The target is a sigma factor-like helix-turn-helix DNA-binding protein from Streptomyces lydicus.

Target sequence: MTASLGYTAFRLLYEDVYLTYAERRLGDRQAASGAVLAAFGALSAVWGEVLSSSSPAAIAWQVLDHAVCAGRPECGTAQGVDALRDVLPAEQADAVLIHRCMGMSVREAAALMGIEESTLAALLRMAERNLPRG

Starting minibinder: MIEKEIEEFKKFVIEQGEKAKGISETIYKIFAALAKKIFEALEEMKEKGVSDEFIKKQLKAYKKEIEEFIEEAEKN

A model of the two together, with the target as the first chain:
């Protein structure tokens, strides 16, 4: 099945930032590349549903998260690479990772996750309360 | 003569871009990237001396792709 120009444009826009996120989550560039490829494959299969949704970014983000979770290395789980998710709920961990670790602005991070800026700001405030001090 | 059809296509793209902008920021960003790729492809065709007949066919195909993108995005 031939990929639409819309899907191709979407992939070109998001592939690099998705890879950066996946690499931060997985600690392995090859595993990250595999997860991103799987995410775009899944998105390609349902591209019409993505476009017609109220938040294409949010659907794509959820698909990426699923692919990253499935791609976790079996022998590397004790590493601190995914440590934020060990101590924070998933959305809070992602907000911290994207904003603080990847250096994206609150606006950029919210757009990437498909949520409102106020929601992202709230996630960051909650993460600050939940993060261990020591 | 192909210049008239390309100019009409440019006007069409601008019109559809306004629709994409009205739907969401995400849809607009995707549309802008799609449009950029289309115009880069058209410029390459002109540089390589591709026939006007082939370019006309591509413009019709691109119009259809854009219409389908916008129609789908408007369904939210």
């Amino acid at each position: 099945m031939t990929a639409s120009l819309g899907y191709t444009a979407f992939r070109l826009l998001y592939e690099d930032v998705y890879l950066t996120y996946a690499e931060r989550r997985l600690g392995d560039r090859q595993a990250a590349s595999g997860a991103v490829l799987a995410a775009f494959g899944a998105l390609s299969a349902v591209w019409g549903e993505v476009l017609s949704s109220s938040s294409p970014a949010a659907i794509a983000w959820q698909v990426l998260d699923h692919a990253v979770c499935a791609g976790r290395p079996e022998c590397g789980t004790a590493q601190g690479v995914d440590a934020l998710r060990d101590v924070l709920p998933a959305e809070q961990a992602d907000a911290v990772l994207i904003h603080r670790c990847m250096g994206m602005s609150v606006r950029e991070a919210a757009a990437l996750m498909g949520i409102e800026e106020s929601t992202l700001a709230a996630l960051l405030r909650m993460a600050e309360r939940n993060l261990p001090r020591g | 003569m192909i210049e008239k059809e390309i100019e009409e296509f440019k006007k069409f793209v601008i019109e559809q871009g306004e629709k994409a902008k009205g739907i969401s920021e995400t849809i607009y960003k995707i549309f802008a990237a799609l449009a950029k790729k289309i115009f880069e492809a058209l410029e390459e065709m002109k540089e390589k001396g591709v026939s006007d007949e082939f370019i006309k066919k591509q413009l019709k195909a691109y119009k259809k792709e854009i219409e389908e993108f916008i129609e789908e995005a408007e369904k939210n």

All structures and binding effects here are model predictions, not experimental findings.

## Mutant 1

Glu65→Val is predicted to be strongly destabilizing for binding. In the starting design, this glutamate on the binder's third helix rests against target Leu5, while the mutant has no reliable placement on the target. Valine is short, branched and poorly suited to helices, any of which could matter. The start remains the working design.

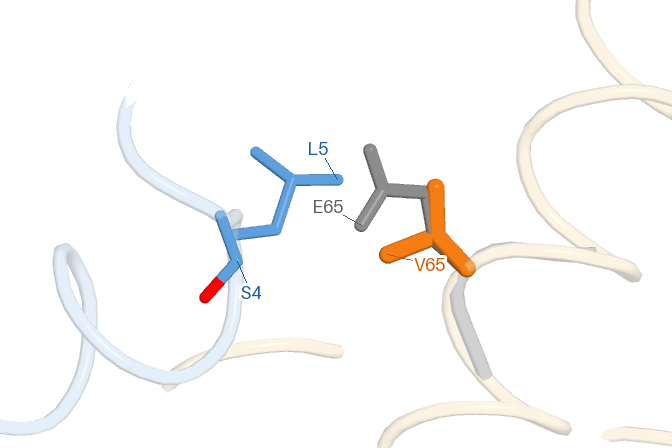
Glu65→Val overlaid on the earlier pose near target Ser4 and Leu5, with the old side chain gray, the new one orange and target residues blue. The close-ups each come from a single predicted structure, whose polar contacts are dashed; some don't hold up in repeat predictions, and the text doesn't count them.

## Mutant 2

With Leu34→Lys and Glu72→Met, predicted binding is greatly diminished. Leu34, on the binder's second helix, lies against target Leu5, and Glu72 meets target Gly48, Leu51 and Ser52. The mutant's binding mode is uncertain. A charge beside Leu5 is plausibly costly, but the two changes cannot be separated.

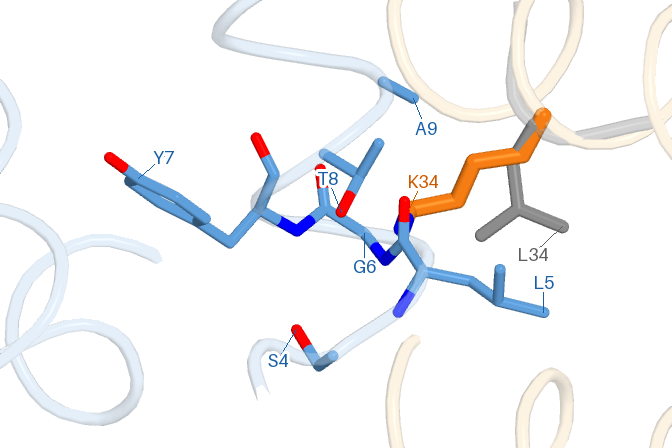
Leu34→Lys overlaid on the earlier pose, with target Ser4 through Ala9.

## Mutant 3

Thr26→Asp is expected to leave binding about the same. On the second helix, threonine only grazes target Tyr14, Pro56 and Ala57. Aspartate settles against Pro56 and Ala57 and hydrogen-bonds to the Ala57 backbone, while binder Leu34 gains contact with target Ala9. The cost of stripping water from a carboxylate may offset these gains. The change is not kept.

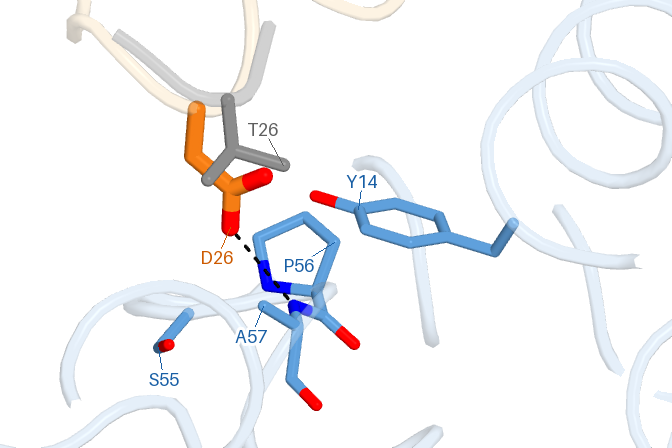
Thr26→Asp with target Tyr14, Ser55, Pro56 and Ala57.

## Mutant 4

Ile30→Phe gives a much worse predicted binder. Isoleucine on the second helix makes a nonpolar contact with target Phe10, whereas the mutant finds no convincing fit. The aromatic ring may be too bulky for this site.

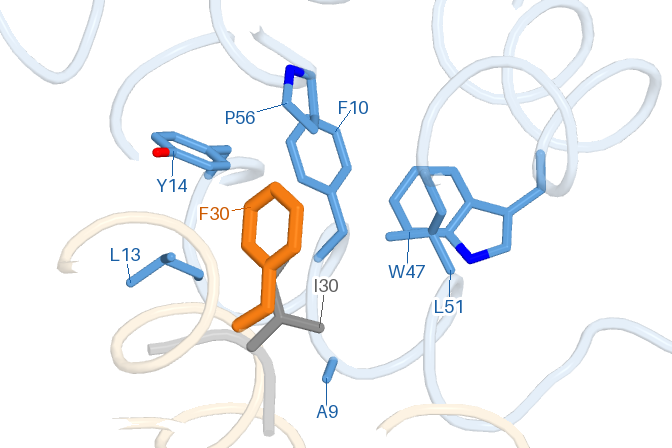
Ile30→Phe with target residues including Ala9, Phe10 and Trp47.

## Mutant 5

Ile27→Phe sends predicted affinity sharply down. Binder Ile27 only brushes target Leu51 and Pro56, yet its replacement leaves the complex poorly defined. Such light contacts do not explain so large an effect.

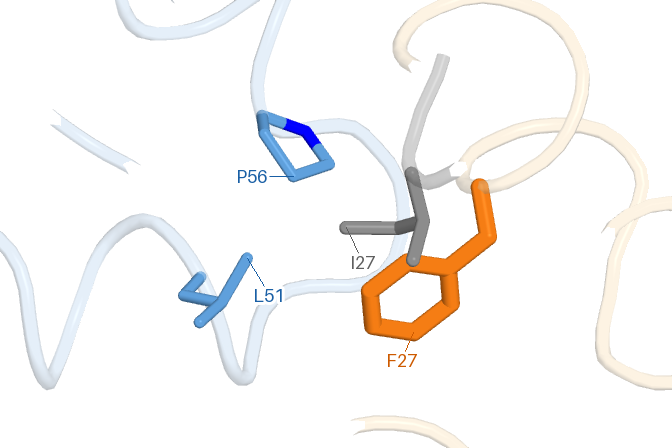
Ile27→Phe with target Leu51 and Pro56.

## Mutant 6

Glu65→Tyr with Ala73→Leu is a large predicted loss for binding. On the third helix, Glu65 adjoins target Leu5 and Ala73 lightly meets target Leu51. The mutant cannot be placed reliably. Either larger side chain could crowd the interface.

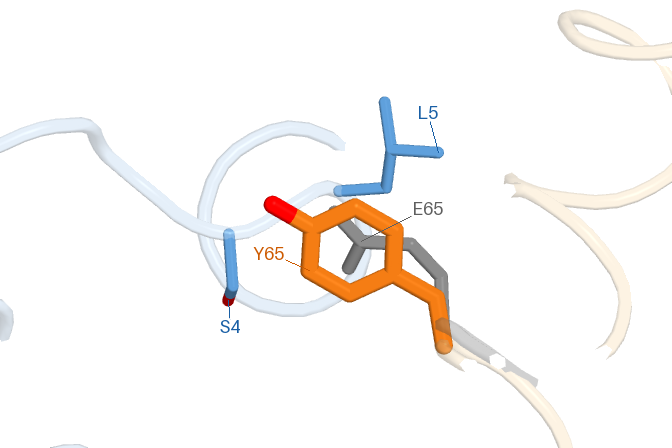
Glu65→Tyr overlaid on the earlier pose, with target Ser4 and Leu5.

## Mutant 7

Ile27→Leu is modelled as strongly destabilizing for binding. The faint contacts with target Leu51 and Pro56 again give way to an uncertain complex. Since leucine matches isoleucine in size, shape may be what counts, perhaps in the binder's own packing. The working design is still the start.

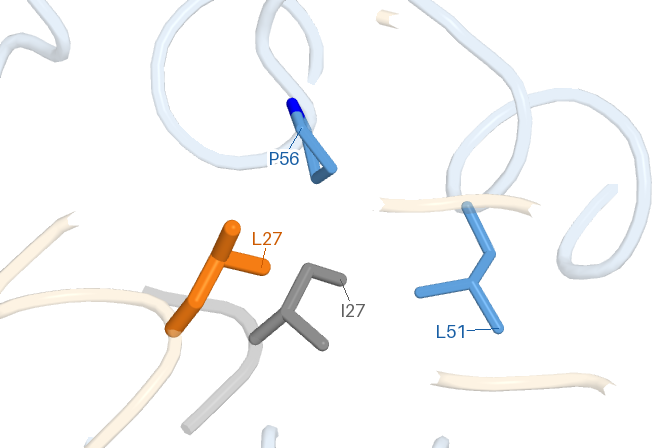
Ile27→Leu with target Leu51 and Pro56.

## Mutant 8

In the presence of Lys37→Met, predicted binding is enhanced. Lysine on the second helix lies against target Leu12, and methionine keeps that contact while adding target Thr8 and Ala9. A flexible, uncharged chain probably suits this largely nonpolar helix face better. This mutant becomes the working design.

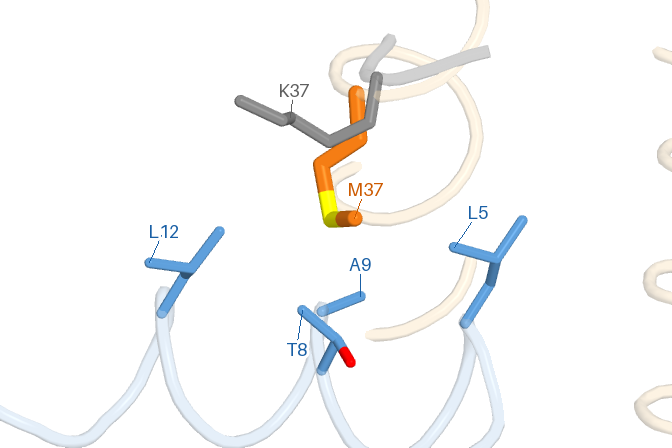
Lys37→Met with target Leu5, Thr8, Ala9 and Leu12.

## Mutant 9

Met37→Tyr is expected to weaken binding. Tyrosine keeps target Leu12 and reaches Leu5 but gives up Thr8 and Ala9, and binder Ile38 loses its own contact with Leu5. The rigid ring seems to follow the surface less well than methionine, which stays.

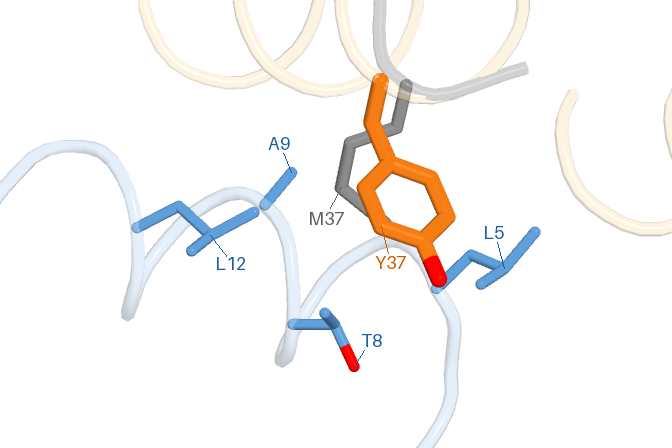
Met37→Tyr with target Leu5, Thr8, Ala9 and Leu12.

## Mutant 10

Ala33→Val yields a better predicted binder. Alanine on the second helix contacts target Ala9, while valine extends to Leu12 and Leu13 as well. Binder Ile30 also gains target Ala9, and binder Ala73 closes on target Leu51. The added methyl groups probably fill a hydrophobic gap. Val33 joins Met37 in the working design.

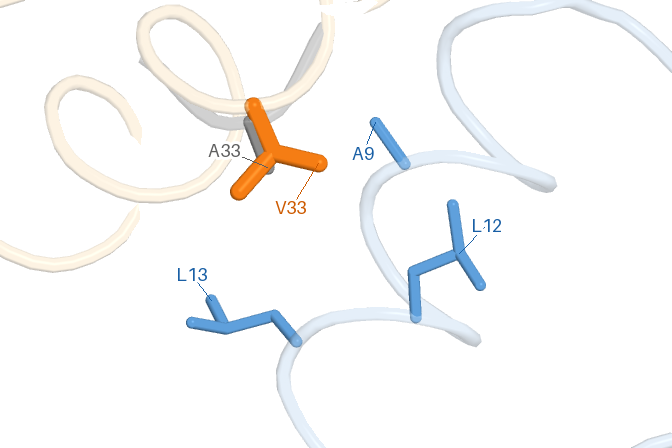
Ala33→Val with target Ala9, Leu12 and Leu13.

## Mutant 11

Ile30→Asn brings predicted affinity steeply down. Isoleucine now sits against target Ala9 and Phe10, and with asparagine no dependable complex emerges. Those nonpolar side chains offer an amide no hydrogen-bond partner, which may explain the drop.

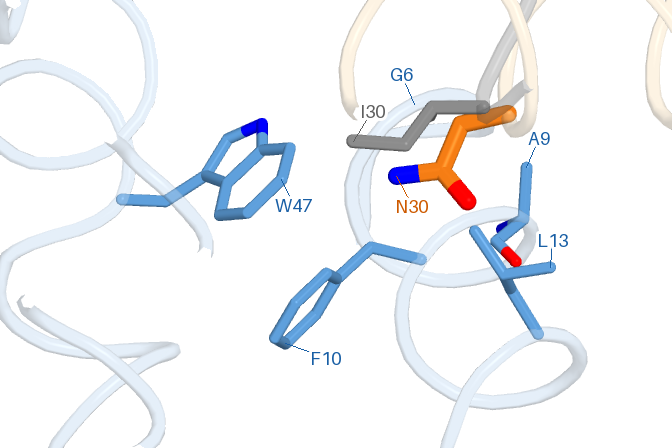
Ile30→Asn overlaid on the earlier pose, with target residues including Ala9, Phe10 and Leu13.

## Mutant 12

Ile30→Leu with Glu65→Ala is a major loss for modelled binding. The pair removes isoleucine from target Ala9 and Phe10, along with a glutamate that, in the working design, both touches target Leu5 and hydrogen-bonds to its backbone. The mutant's placement is unresolved, and either change could contribute.

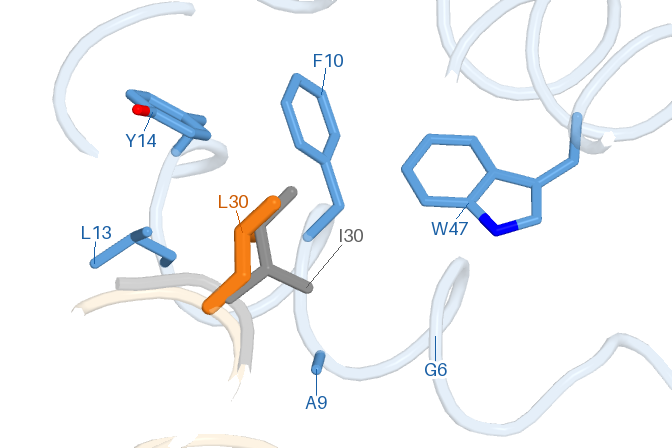
Ile30→Leu with target residues including Ala9, Phe10 and Leu13.

## Mutant 13

Val33→Ile with Ile38→Met is predicted to destabilize binding. On the second helix, Ile33 retains target Ala9, Leu12 and Leu13, and Met38 retains target Leu5. Binder Lys29 even gains target Leu13, so the contacts do not account for the decline. Neither change is kept.

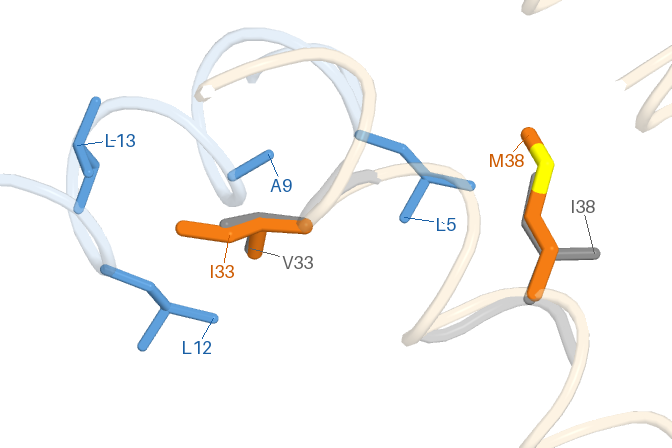
Val33→Ile and Ile38→Met with target Leu5, Ala9, Leu12 and Leu13.

## Mutant 14

With Ile2→Thr and Glu65→Ala, predicted binding is diminished. Position 2, on the binder's first helix, makes no lasting target contact in either form. Ala65 loses the backbone hydrogen bond and scarcely reaches target Leu5, and binder Ile38 loses Leu5 too. That points toward position 65, without excluding an effect of Thr2. The milder decline here also suggests that Leu30 contributes to the loss in mutant 12.

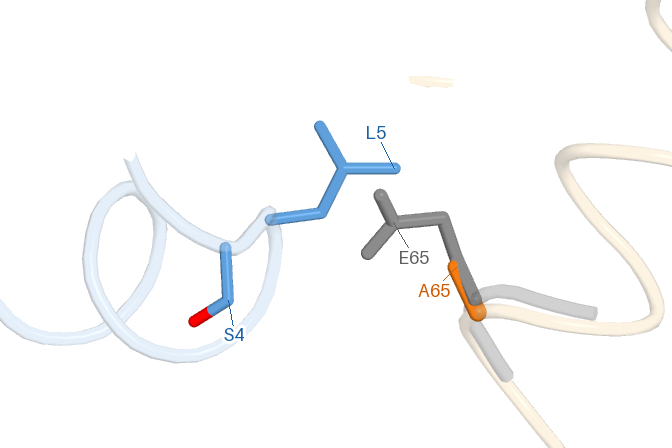
Glu65→Ala with target Ser4 and Leu5.

## Mutant 15

Ala73→Pro is expected to weaken binding greatly. Alanine lies against target Leu51, whereas proline only skims target Ser52. Binder Glu72 loses target Gly48 and Leu51, and the backbone hydrogen bond between binder Asn76 and target Ser52 disappears. Proline lacks the amide hydrogen a helix needs and probably distorts the end of the third helix.

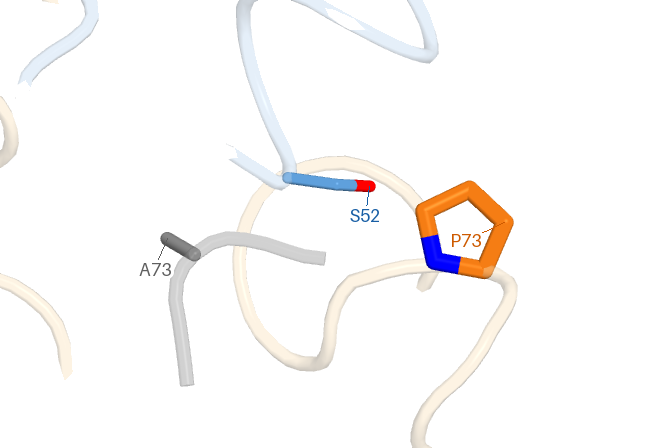
Ala73→Pro near target Ser52, with the old binder overlaid on the new pose.

## Mutant 16

Glu65→Val with Phe69→Leu makes a far worse predicted binder. On the third helix, Val65 still touches target Leu5 but cannot hydrogen-bond through its side chain, and Leu69 keeps target Leu51 but loses Gly6. Binder Lys29 gains target Leu13, but binder Ile30, Ile38 and Glu72 lose target Ala9, Leu5 and Ser52, respectively. The smaller side chains may loosen the whole fit, though their shares are unknown.

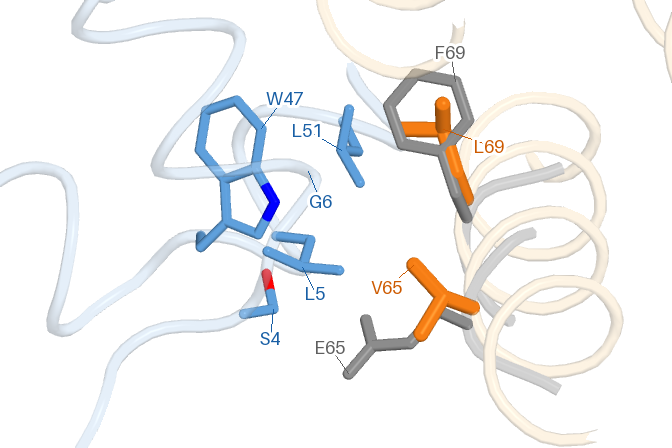
Glu65→Val and Phe69→Leu with target residues including Leu5, Gly6 and Leu51.

## Mutant 17

Ile30→Gln drives computed affinity far down. The contacts with target Ala9 and Phe10 give way to an ill-defined complex. Together with the other replacements here, this suggests that the site needs both isoleucine's nonpolar character and its shape. The working design keeps Ile30.

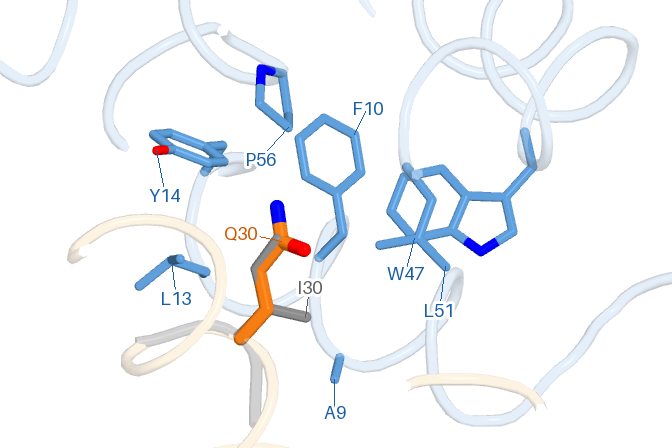
Ile30→Gln overlaid on the earlier pose, with target residues including Ala9, Phe10 and Trp47.

## Mutant 18

Thr26→Glu with Ala61→Asp is a predicted gain for binding. Where threonine only grazes the target, glutamate lies against target Ser55 and Ala57, hydrogen-bonding to Ser55 and to the Ala57 backbone. Its extra length may provide a reach that aspartate lacks in mutant 3. Position 61, on the third helix, has no steady target contact before or after. Glu26 is thus the likelier cause, but it is not tested alone. Both changes are kept.

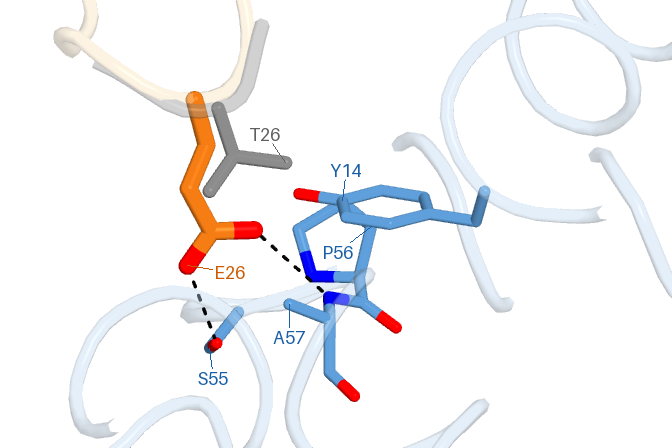
Thr26→Glu with target Tyr14, Ser55, Pro56 and Ala57.

## What the target asks of a binder

The best design overall is mutant 18, which carries Thr26→Glu, Ala33→Val, Lys37→Met and Ala61→Asp and is predicted to bind far better than the start.

Final sequence: MIEKEIEEFKKFVIEQGEKAKGISEEIYKIFAVLAKMIFEALEEMKEKGVSDEFIKKQLKDYKKEIEEFIEEAEKN

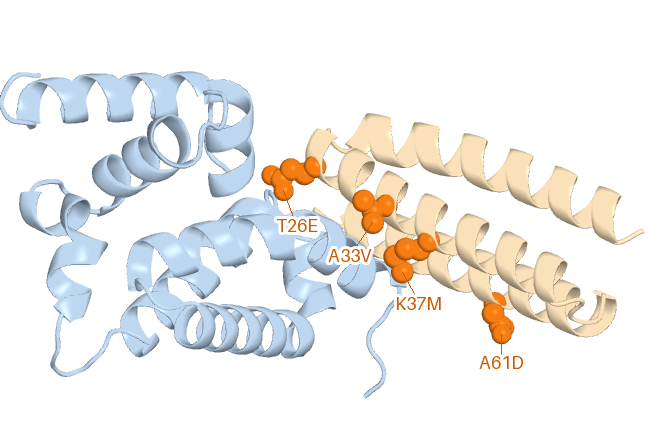
The final complex, with the target pale blue, the binder pale orange and side chains that differ from the start as orange spheres.

The predictions favor closely fitted nonpolar side chains along the target helix running from Leu5 to Leu13. Binder Ile30 meets target Phe10, compact Val33 covers Ala9, Leu12 and Leu13, and flexible Met37 spans Thr8, Ala9 and Leu12. Binder Leu34, Ile38, Tyr62 and Glu65 gather around target Leu5, with Glu65 also bonding to its backbone. Binder Phe69, Glu72 and the small Ala73 cover target Leu51.

Polar contacts complete the modelled interface: binder Glu25 forms a salt bridge with target Arg107, Glu26 hydrogen-bonds to target Ser55 and Ala57, and the Asn76 backbone pairs with that of target Ser52.

The predictions argue against replacing the binder's Ile27, Ile30 or Glu65, and against tyrosine at 37 or proline at 73. They favor nonpolar bulk only where it fits, and side chains able to hydrogen-bond where the target's backbone is within reach.